Designing a minibinder for a Flavobacteriaceae oxidoreductase domain

The target is an NADP-dependent oxidoreductase domain-containing protein from Flavobacteriaceae.

Target sequence: MIDKLILGTVQLGLDYGINNCSGKPTQEEAFSILNYAYDKGLRKLDTAEAYGNSIEIIGAFHKAYSNKRFRVISKLNPLVDATSMDLRTYVAETLNTLSVNELHAYMFHSYNSLKINPSLFKDFIELKNKGIVKNIGVSVYTNDEIEDIIENFSEFDFIQIPFNLLDNSKKRKDLIVKAKQKNIDTHTRSTFLQGLFFKKDQELQSRLTPLKPYLSKLNSIANRWQIPIEALALQYVLQKTYIENVLIGVETRTQLEANLVICNTYRDVDWTEIDKIDVNELDLLNPANWA

Starting binder: GEVFVKVSYTELVKLLKRLQRAVKEKDLSEGTKKATRRAIKKALHYIVMSDDRSPGNPVRISESLYQTVKKLGKELLN

Predicted structure:
């Protein structure tokens, strides 16, 4: 299970945490998280050029702990001017900062970033062919976007999509399997849907009221199988054989430790009960619509 | 609390790219360059944290920051 995990690093580089509780860690705190992750067998980090100083922190870690090298996934800055850039030079700066010889993967940060800069897709393929990056990918959201990648950008090695207890197999599995038939792997994000699954009824924003029946069902399932909701959420995604990698984000070593305990426990659930949940209010699964 | 607005991903990226170019190419005071780079950096945070990739891609961004970016646009690009 731990070999499926990718540790997200946006919280290392920005003054913005997933829960907004802890703020940005110091370099010392970041190193504590990264050391613990490495010692437990995590080998993949997800970063981006736009994540503040996250790349610099990872590079400092690699210099300070020269026997502990992560496989790094980075993403193209969405503000790049495609008409005047040399992508190889840009990525070479990232490799130097990270103190690595290659990226495990390089990504378009979003579907829209790909569509604004479509000429760069050829450049991504060239970076892969030269061994500068091992894999190329794109973060997408809608099933229509997934379909477009399968049909028109099939040289991507992977897509990253939301996948969780409510944005689940019912919505996503058919296209994930279709992508895999084209040798396009699936990485997942939003396992905890920004903490939605942990909210008590009185904490739920009024516009999310239509989700209450689904959240009630999830809690009923968790209670019946005697599993914490956090473990239900993470294990549901980890158990999917058609998912190659699962992103987790943490602000503290304690949060990371809790997630790693879950990786080895709470497996005795009929996951088809989750697969059958069919959320009709699709716009409410997108956190951009919650405010 | 902080007030947020939804803006077009494409329009925000276009505006920020123009501001980024203006900082490089125009004869601006160092104070103006620093303020503009800071606003671009902060707005980029909201772009990458607003992970909506559907058509019409809204970015959920601080209203005060968005007004700052628009004001800089009016001052530096016109």
């Amino acid at each position: 299970m731990i070999d499926k995990l990718i540790l997200g690093t946006v919280q290392l580089g920005l003054d913005y945490g997933i829960n907004n509780c802890s703020g940005k860690p110091t370099q010392e705190e970041a190193f504590s998280i990264l050391n613990y992750a490495y010692d437990k067998g995590l080998r993949k980090l997800d970063t981006a050029e736009a994540y503040g100083n996250s790349i610099e922190i990872i590079g400092a870690f690699h210099k300070a702990y020269s026997n502990k090298r992560f496989r790094v996934i980075s993403k193209l800055n969405p503000l790049v001017d495609a008409t005047s850039m040399d992508l190889r030079t840009y990525v070479a700066e990232t490799l130097n900062t990270l103190s690595v010889n290659e990226l495990h993967a390089y990504m378009f940060h979003s579907y829209n970033s790909l569509k604004i800069n479509p000429s760069l897709f050829k450049d991504f393929i060239e970076l892969k062919n030269k061994g500068i990056v091992k894999n190329i990918g794109v973060s997408v959201y809608t099933n229509d976007e997934i379909e477009d990648i399968i049909e028109n950008f099939s040289e991507f090695d992977f897509i990253q999509i939301p996948f969780n207890l409510l944005d689940n197999s019912k919505k996503r599995k058919d296209l994930i399997v279709k992508a895999k038939q084209k040798n396009i792997d699936t990485h997942t994000r939003s396992t905890f849907l920004q903490g939605l699954f942990f909210k008590k009824d009185q904490e739920l924003q009024s516009r999310l009221t239509p989700l209450k029946p689904y959240l009630s069902k999830l809690n009923s399932i968790a209670n019946r199988w005697q599993i914490p909701i956090e473990a239900l959420a993470l294990q549901y995604v980890l158990q999917k054989t058609y998912i190659e990698n699962v992103l987790i984000g943490v602000e503290t070593r304690t949060q990371l430790e809790a997630n790693l305990v879950i990786c080895n426990t709470y497996r005795d659930v009929d996951w088809t009960e989750i697969d059958k949940i069919d959320v009709n209010e699709l716009d409410l699964l997108n956190p951009a619509n919650w405010a | 609390g902080e007030v947020f607005v939804k803006v077009s991903y494409t329009e925000l990226v276009k505006l920020l790219k123009r501001l980024q170019r203006a900082v490089k190419e125009k004869d601006l005071s160092e104070g103006t360059k620093k303020a503009t780079r800071r606003a671009i950096k902060k707005a980029l945070h909201y772009i990458v944290m607003s992970d909506d990739r559907s058509p019409g891609n809204p970015v959920r961004i601080s209203e005060s920051l968005y007004q700052t970016v628009k004001k800089l646009g009016k001052e530096l690009l016109n």

All structures here are computer models, and every effect on binding is a prediction that no experiment has checked.

1. Q: How does the starting binder respond to K17→R in its first helix and I47→N in its second? A: The variant ranks far lower, so the start remains the running best. Binder K17 originally lies against target L79 and hydrogen-bonds to the backbone of target V80, while binder I47 has no stable partner on the target. The variant cannot be placed on the target with confidence, so there are no new contacts to interpret. Asparagine is a poor helix former and may unsettle the second helix, but either edit could be responsible.

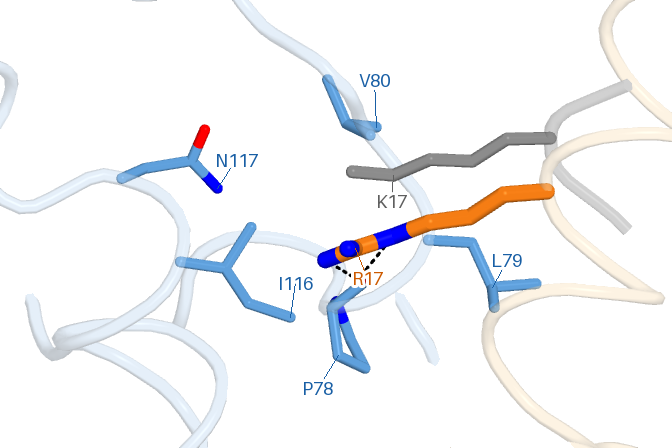
Binder K17→R near target L79, V80 and N117, with the old side chain in gray, the new one in orange and target residues in blue. Throughout, dashed lines are the polar contacts of just the one model drawn; a bond that most other predictions lack is treated as absent in the text.

2. Q: What comes of Y9→N in the first helix together with D51→Q in the second? A: The pair is predicted to impair binding and is dropped. Binder Y9 hydrogen-bonds to target S110 and rests against N112, whereas the smaller asparagine only hydrogen-bonds to N112. Neutral glutamine at binder position 51 gives up the salt bridge to target R189, and contacts with target P78, V80 and N286 disappear elsewhere. The cost may come from losing the ring, the charge or both.

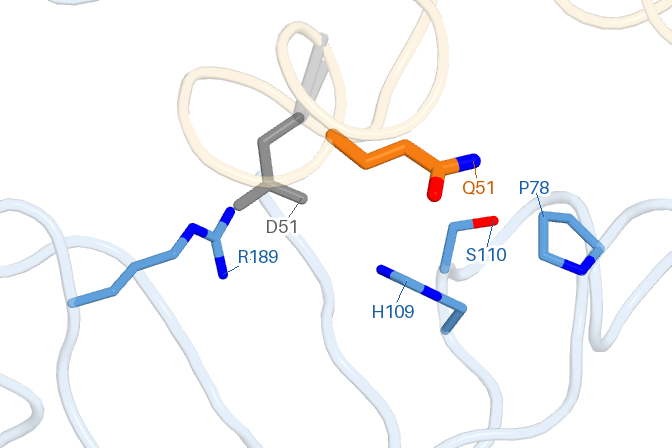
Binder D51→Q with target P78, H109, S110 and R189.

3. Q: What does M49→I do in the second helix? A: It is superior by the score and becomes the running best. Methionine only grazes target V10, while isoleucine settles against target I18, a hydrophobic loop residue that plausibly suits a compact, branched partner. The binder also shifts: its V13 reaches target I116 and its D51 hydrogen-bonds to target S110, while its Y9 and T10 lose their hydrogen bonds and its V48 leaves target P78. The gain belongs to this single edit, though it may arise from the new seating as much as from the local contact.

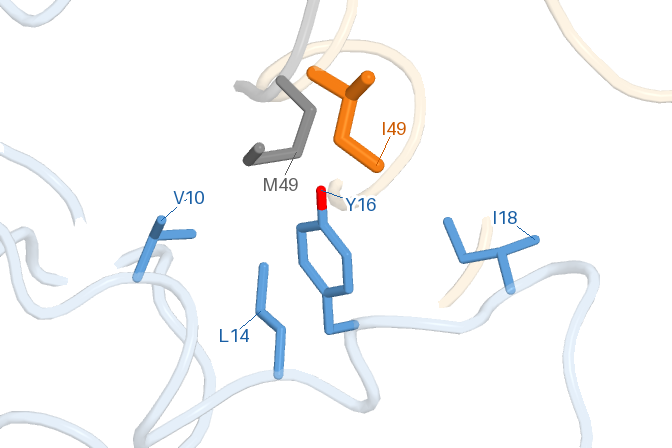
Binder M49→I with target V10, L14, Y16 and I18.

4. Q: How do Y9→W and K17→Q, both in the first helix, affect the design? A: By the model, this variant is more likely to bind, and both edits are carried forward. Tyrosine already meets target N112 and I116, and the larger tryptophan extends that coverage to target P78 and S113. Glutamine preserves lysine's contact with target L79 and its hydrogen bond to the V80 backbone, but loses one to N117. Broader aromatic contact is a reasonable explanation, although neither edit is tested alone.

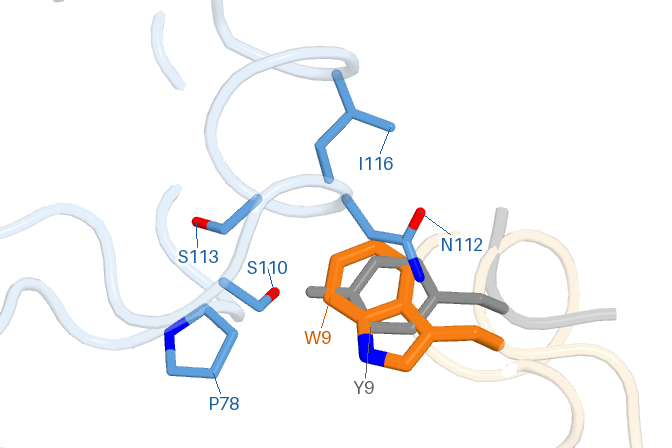
Binder Y9→W with target P78, N112, S113 and I116.

5. Q: What happens with Q17→I in the first helix and S54→G in the loop after the second? A: The variant ranks higher and takes over as the running best. Isoleucine cannot offer a side-chain hydrogen bond to target V80, and instead lies against target L79 and D81. Binder position 54 only skims the target before and after, but the backbone of neighboring P55 gains a hydrogen bond to target N112. A nonpolar neighbor may suit target L79, and glycine may let the binder's loop adjust; their contributions cannot be separated.

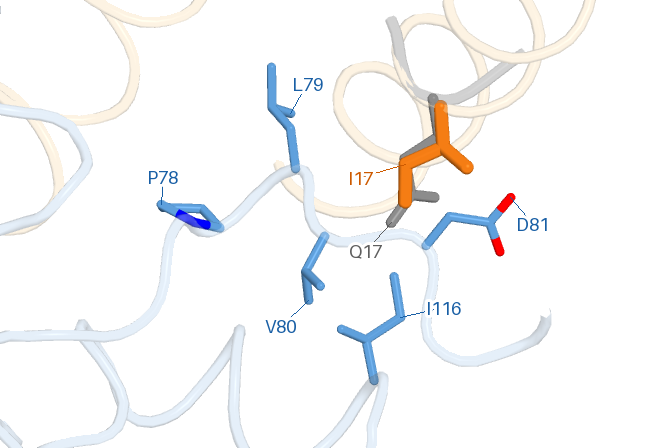
Binder Q17→I with target L79, V80 and D81.

6. Q: Where does R53→M, at the end of the second helix, leave the design? A: It ranks about level with the running best and is not kept. By now, binder R53 hydrogen-bonds to the backbone of target Y16 and leans on Q194. Methionine loses that bond but touches target Y16, I18, Q194 and P287. Wider nonpolar contact seems to offset the lost polar one.

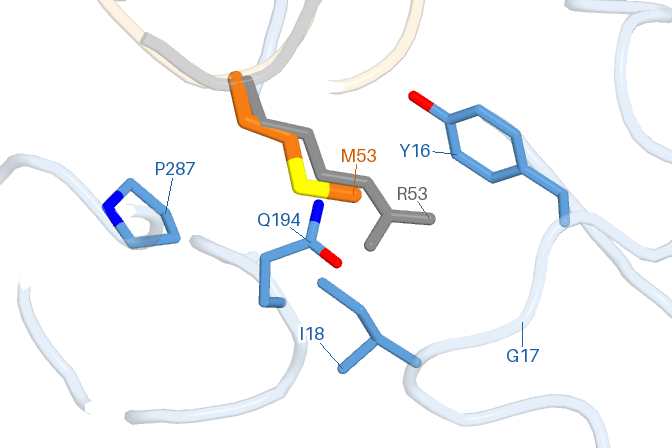
Binder R53→M with target Y16, I18, Q194 and P287.

7. Q: What is the effect of K6→E in the first strand plus L44→Y in the second helix? A: The variant is inferior by the score and is set aside. Binder K6 only brushes target N289, and glutamate finds no lasting partner. Tyrosine retains leucine's contacts with target A50, P78 and L79 and adds a hydrogen bond to N77. However, binder H45, I47 and V48 lose their respective contacts with target L14, P78 and H109. The bulkier ring may lift the helix away from the target, though the charge reversal at binder position 6 could also matter.

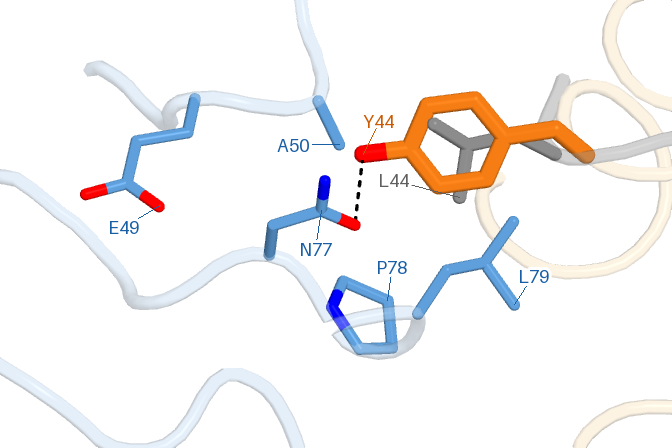
Binder L44→Y with target A50, N77, P78 and L79.

8. Q: How does Q20→L in the first helix fare? A: Predicted binding is essentially unchanged, and glutamine stays. Binder Q20 hydrogen-bonds to the backbone of target L79, whereas leucine nestles against that same residue. Either way of meeting this target loop appears acceptable.

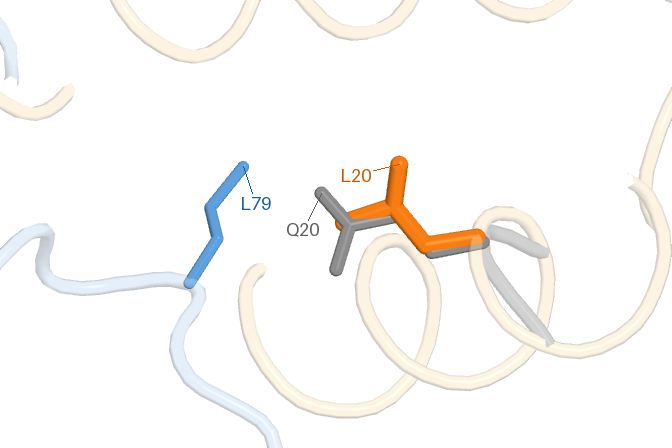
Binder Q20→L with target L79.

9. Q: What about Q20→Y in the first helix combined with D52→P in the second? A: The model makes this variant far less likely to bind, and the running best stands. Tyrosine loses the hydrogen bond to target L79 and gains nothing steady in return. In the running best, binder D52 hydrogen-bonds to target Y16, Y51 and H109, and through its backbone to target R189. Proline makes only glancing contact with target Y141, N286 and A288, and the binder shifts, losing contacts with target P78, H109 and I116. Proline has no polar side chain and can distort a helix, making it the likelier cause, but the variant does not isolate it.

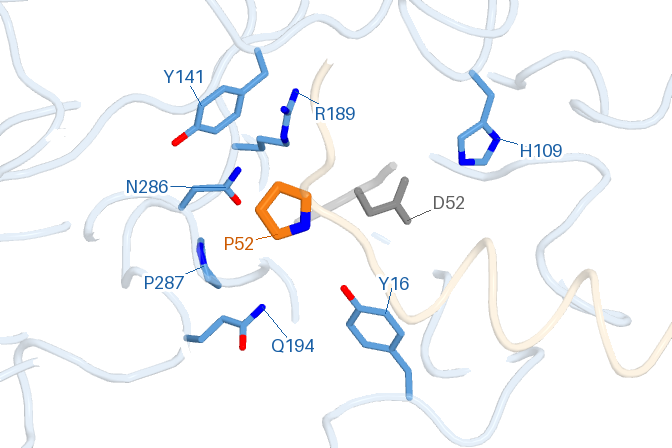
Binder D52→P with target Y16, H109, Y141, R189 and N286.

10. Q: What follows from R21→K in the first helix? A: The two designs are comparable by the score, so arginine is retained. Both side chains form a salt bridge with target D81, suggesting that a positive charge serves here whichever residue carries it. Binder Q20 also gains contact with target L79, without evident benefit.

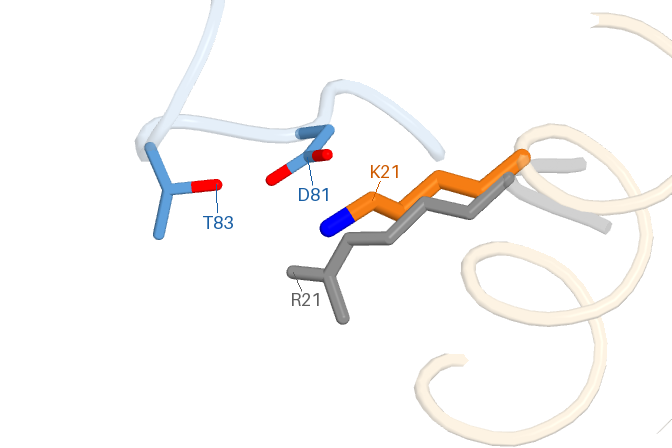
Binder R21→K with target D81 and T83.

11. Q: How does the design take F4→M in its first strand? A: Its rank hardly moves, and the edit is not adopted. Neither side chain holds a contact with the target, which fits the result. Elsewhere, binder R60 gains a hydrogen bond to the backbone of target A288, but this brings no clear advantage.

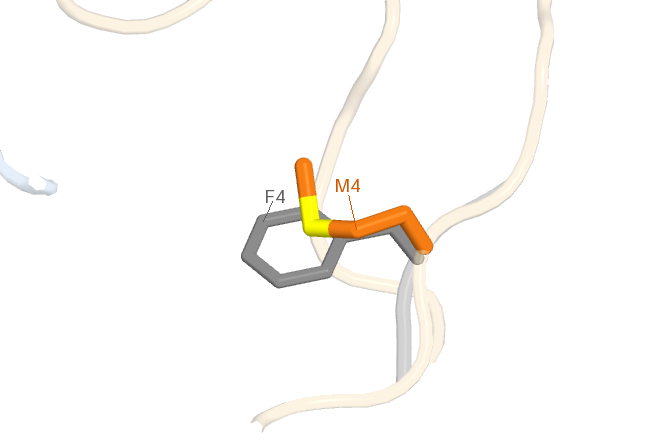
Binder F4→M, with no target residue close enough to be drawn.

12. Q: What does K6→I do in the same strand? A: The variant is about as likely to bind, by the model, and lysine remains. Isoleucine gives up a faint touch on target N289 and makes no stable contact of its own. The positive charge at this position therefore seems dispensable.

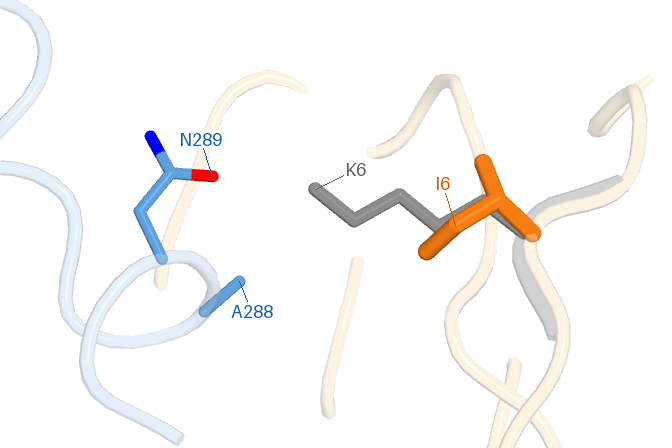
Binder K6→I with target A288 and N289.

13. Q: How does T10→W in the first helix compare with the running best? A: It is predicted neither to improve nor to impair binding appreciably, and is left out. Threonine scarcely reaches target I116, while tryptophan spreads across target N112, K115 and I116. Meanwhile, binder I47 leaves target P78, and binder P55 loses its backbone hydrogen bond to target N112. The gains and losses may cancel.

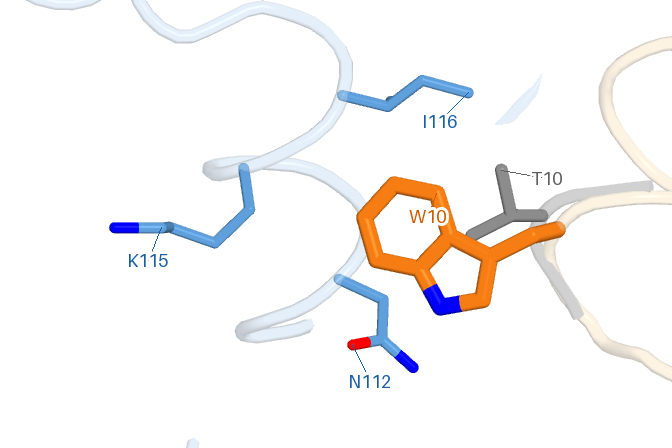
Binder T10→W with target N112, K115 and I116.

14. Q: What results from W9→F in the first helix with H45→I in the second? A: The variant ranks about the same, leaving the running best in place. Phenylalanine covers target N112, S113 and I116, as tryptophan does at this stage, and isoleucine meets target L14, as histidine does. Binder T10 and V13 replace binder K14 against target I116, and binder K6 gains a hydrogen bond to target N289. That both edited positions keep their partners may explain the even result.

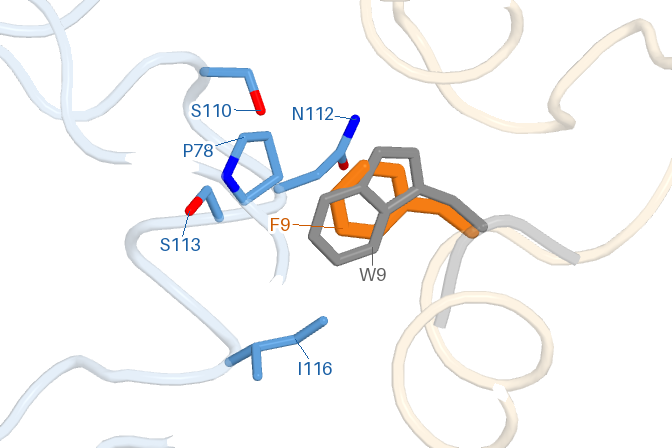
Binder W9→F with target N112, S113 and I116.

The best design overall is variant 5, which ranks far higher than the start and has a confidently predicted interface. It carries Y9→W, K17→I (by way of glutamine), M49→I and S54→G.

Final binder: GEVFVKVSWTELVKLLIRLQRAVKEKDLSEGTKKATRRAIKKALHYIVISDDRGPGNPVRISESLYQTVKKLGKELLN

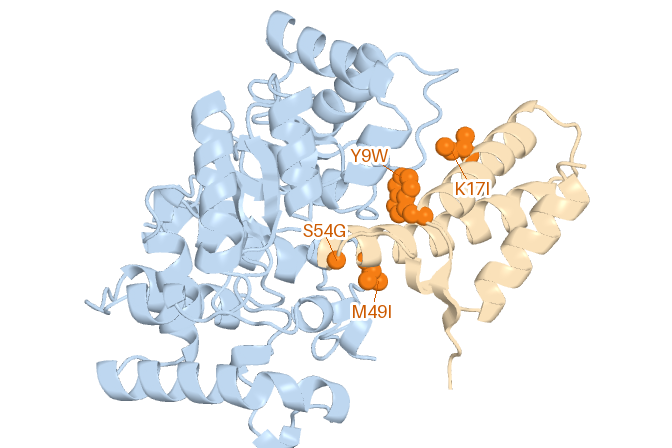
The whole final complex, with the target in pale blue, the binder in pale orange and side chains that differ from the start as orange spheres.

Against this target, the predictions favor hydrophobic side chains around the target loop that holds P78 and L79. Binder V13, L16, I17 and L44 gather around target L79, and binder I47 meets target P78. At the edge of this patch, binder position 20 accepts glutamine or leucine, and position 21 pairs with target D81 as arginine or lysine. An aromatic ring at binder position 9, tryptophan or apparently phenylalanine, suits the target's helical N112, S113 and I116.

Along the binder's second helix, the predictions favor isoleucine at 49, the only edit to raise the rank by itself. Nearby, binder V48 lies against target Y51 and H109, and histidine or isoleucine at binder position 45 meets target L14. The end of this helix calls for polar chemistry, with binder D52 hydrogen-bonding to target Y16, Y51 and H109. Glycine at binder position 54 may help the following P55 reach target N112.

The predictions disfavor the binder combinations R17 with N47, Y20 with P52, N9 with Q51, and E6 with Y44. Because these are pairs, the lessons are inferences: avoid poor helix formers in the second helix, a small polar residue at 9 and extra bulk at 44. Added contacts appear to be worth little when they displace those the interface already has.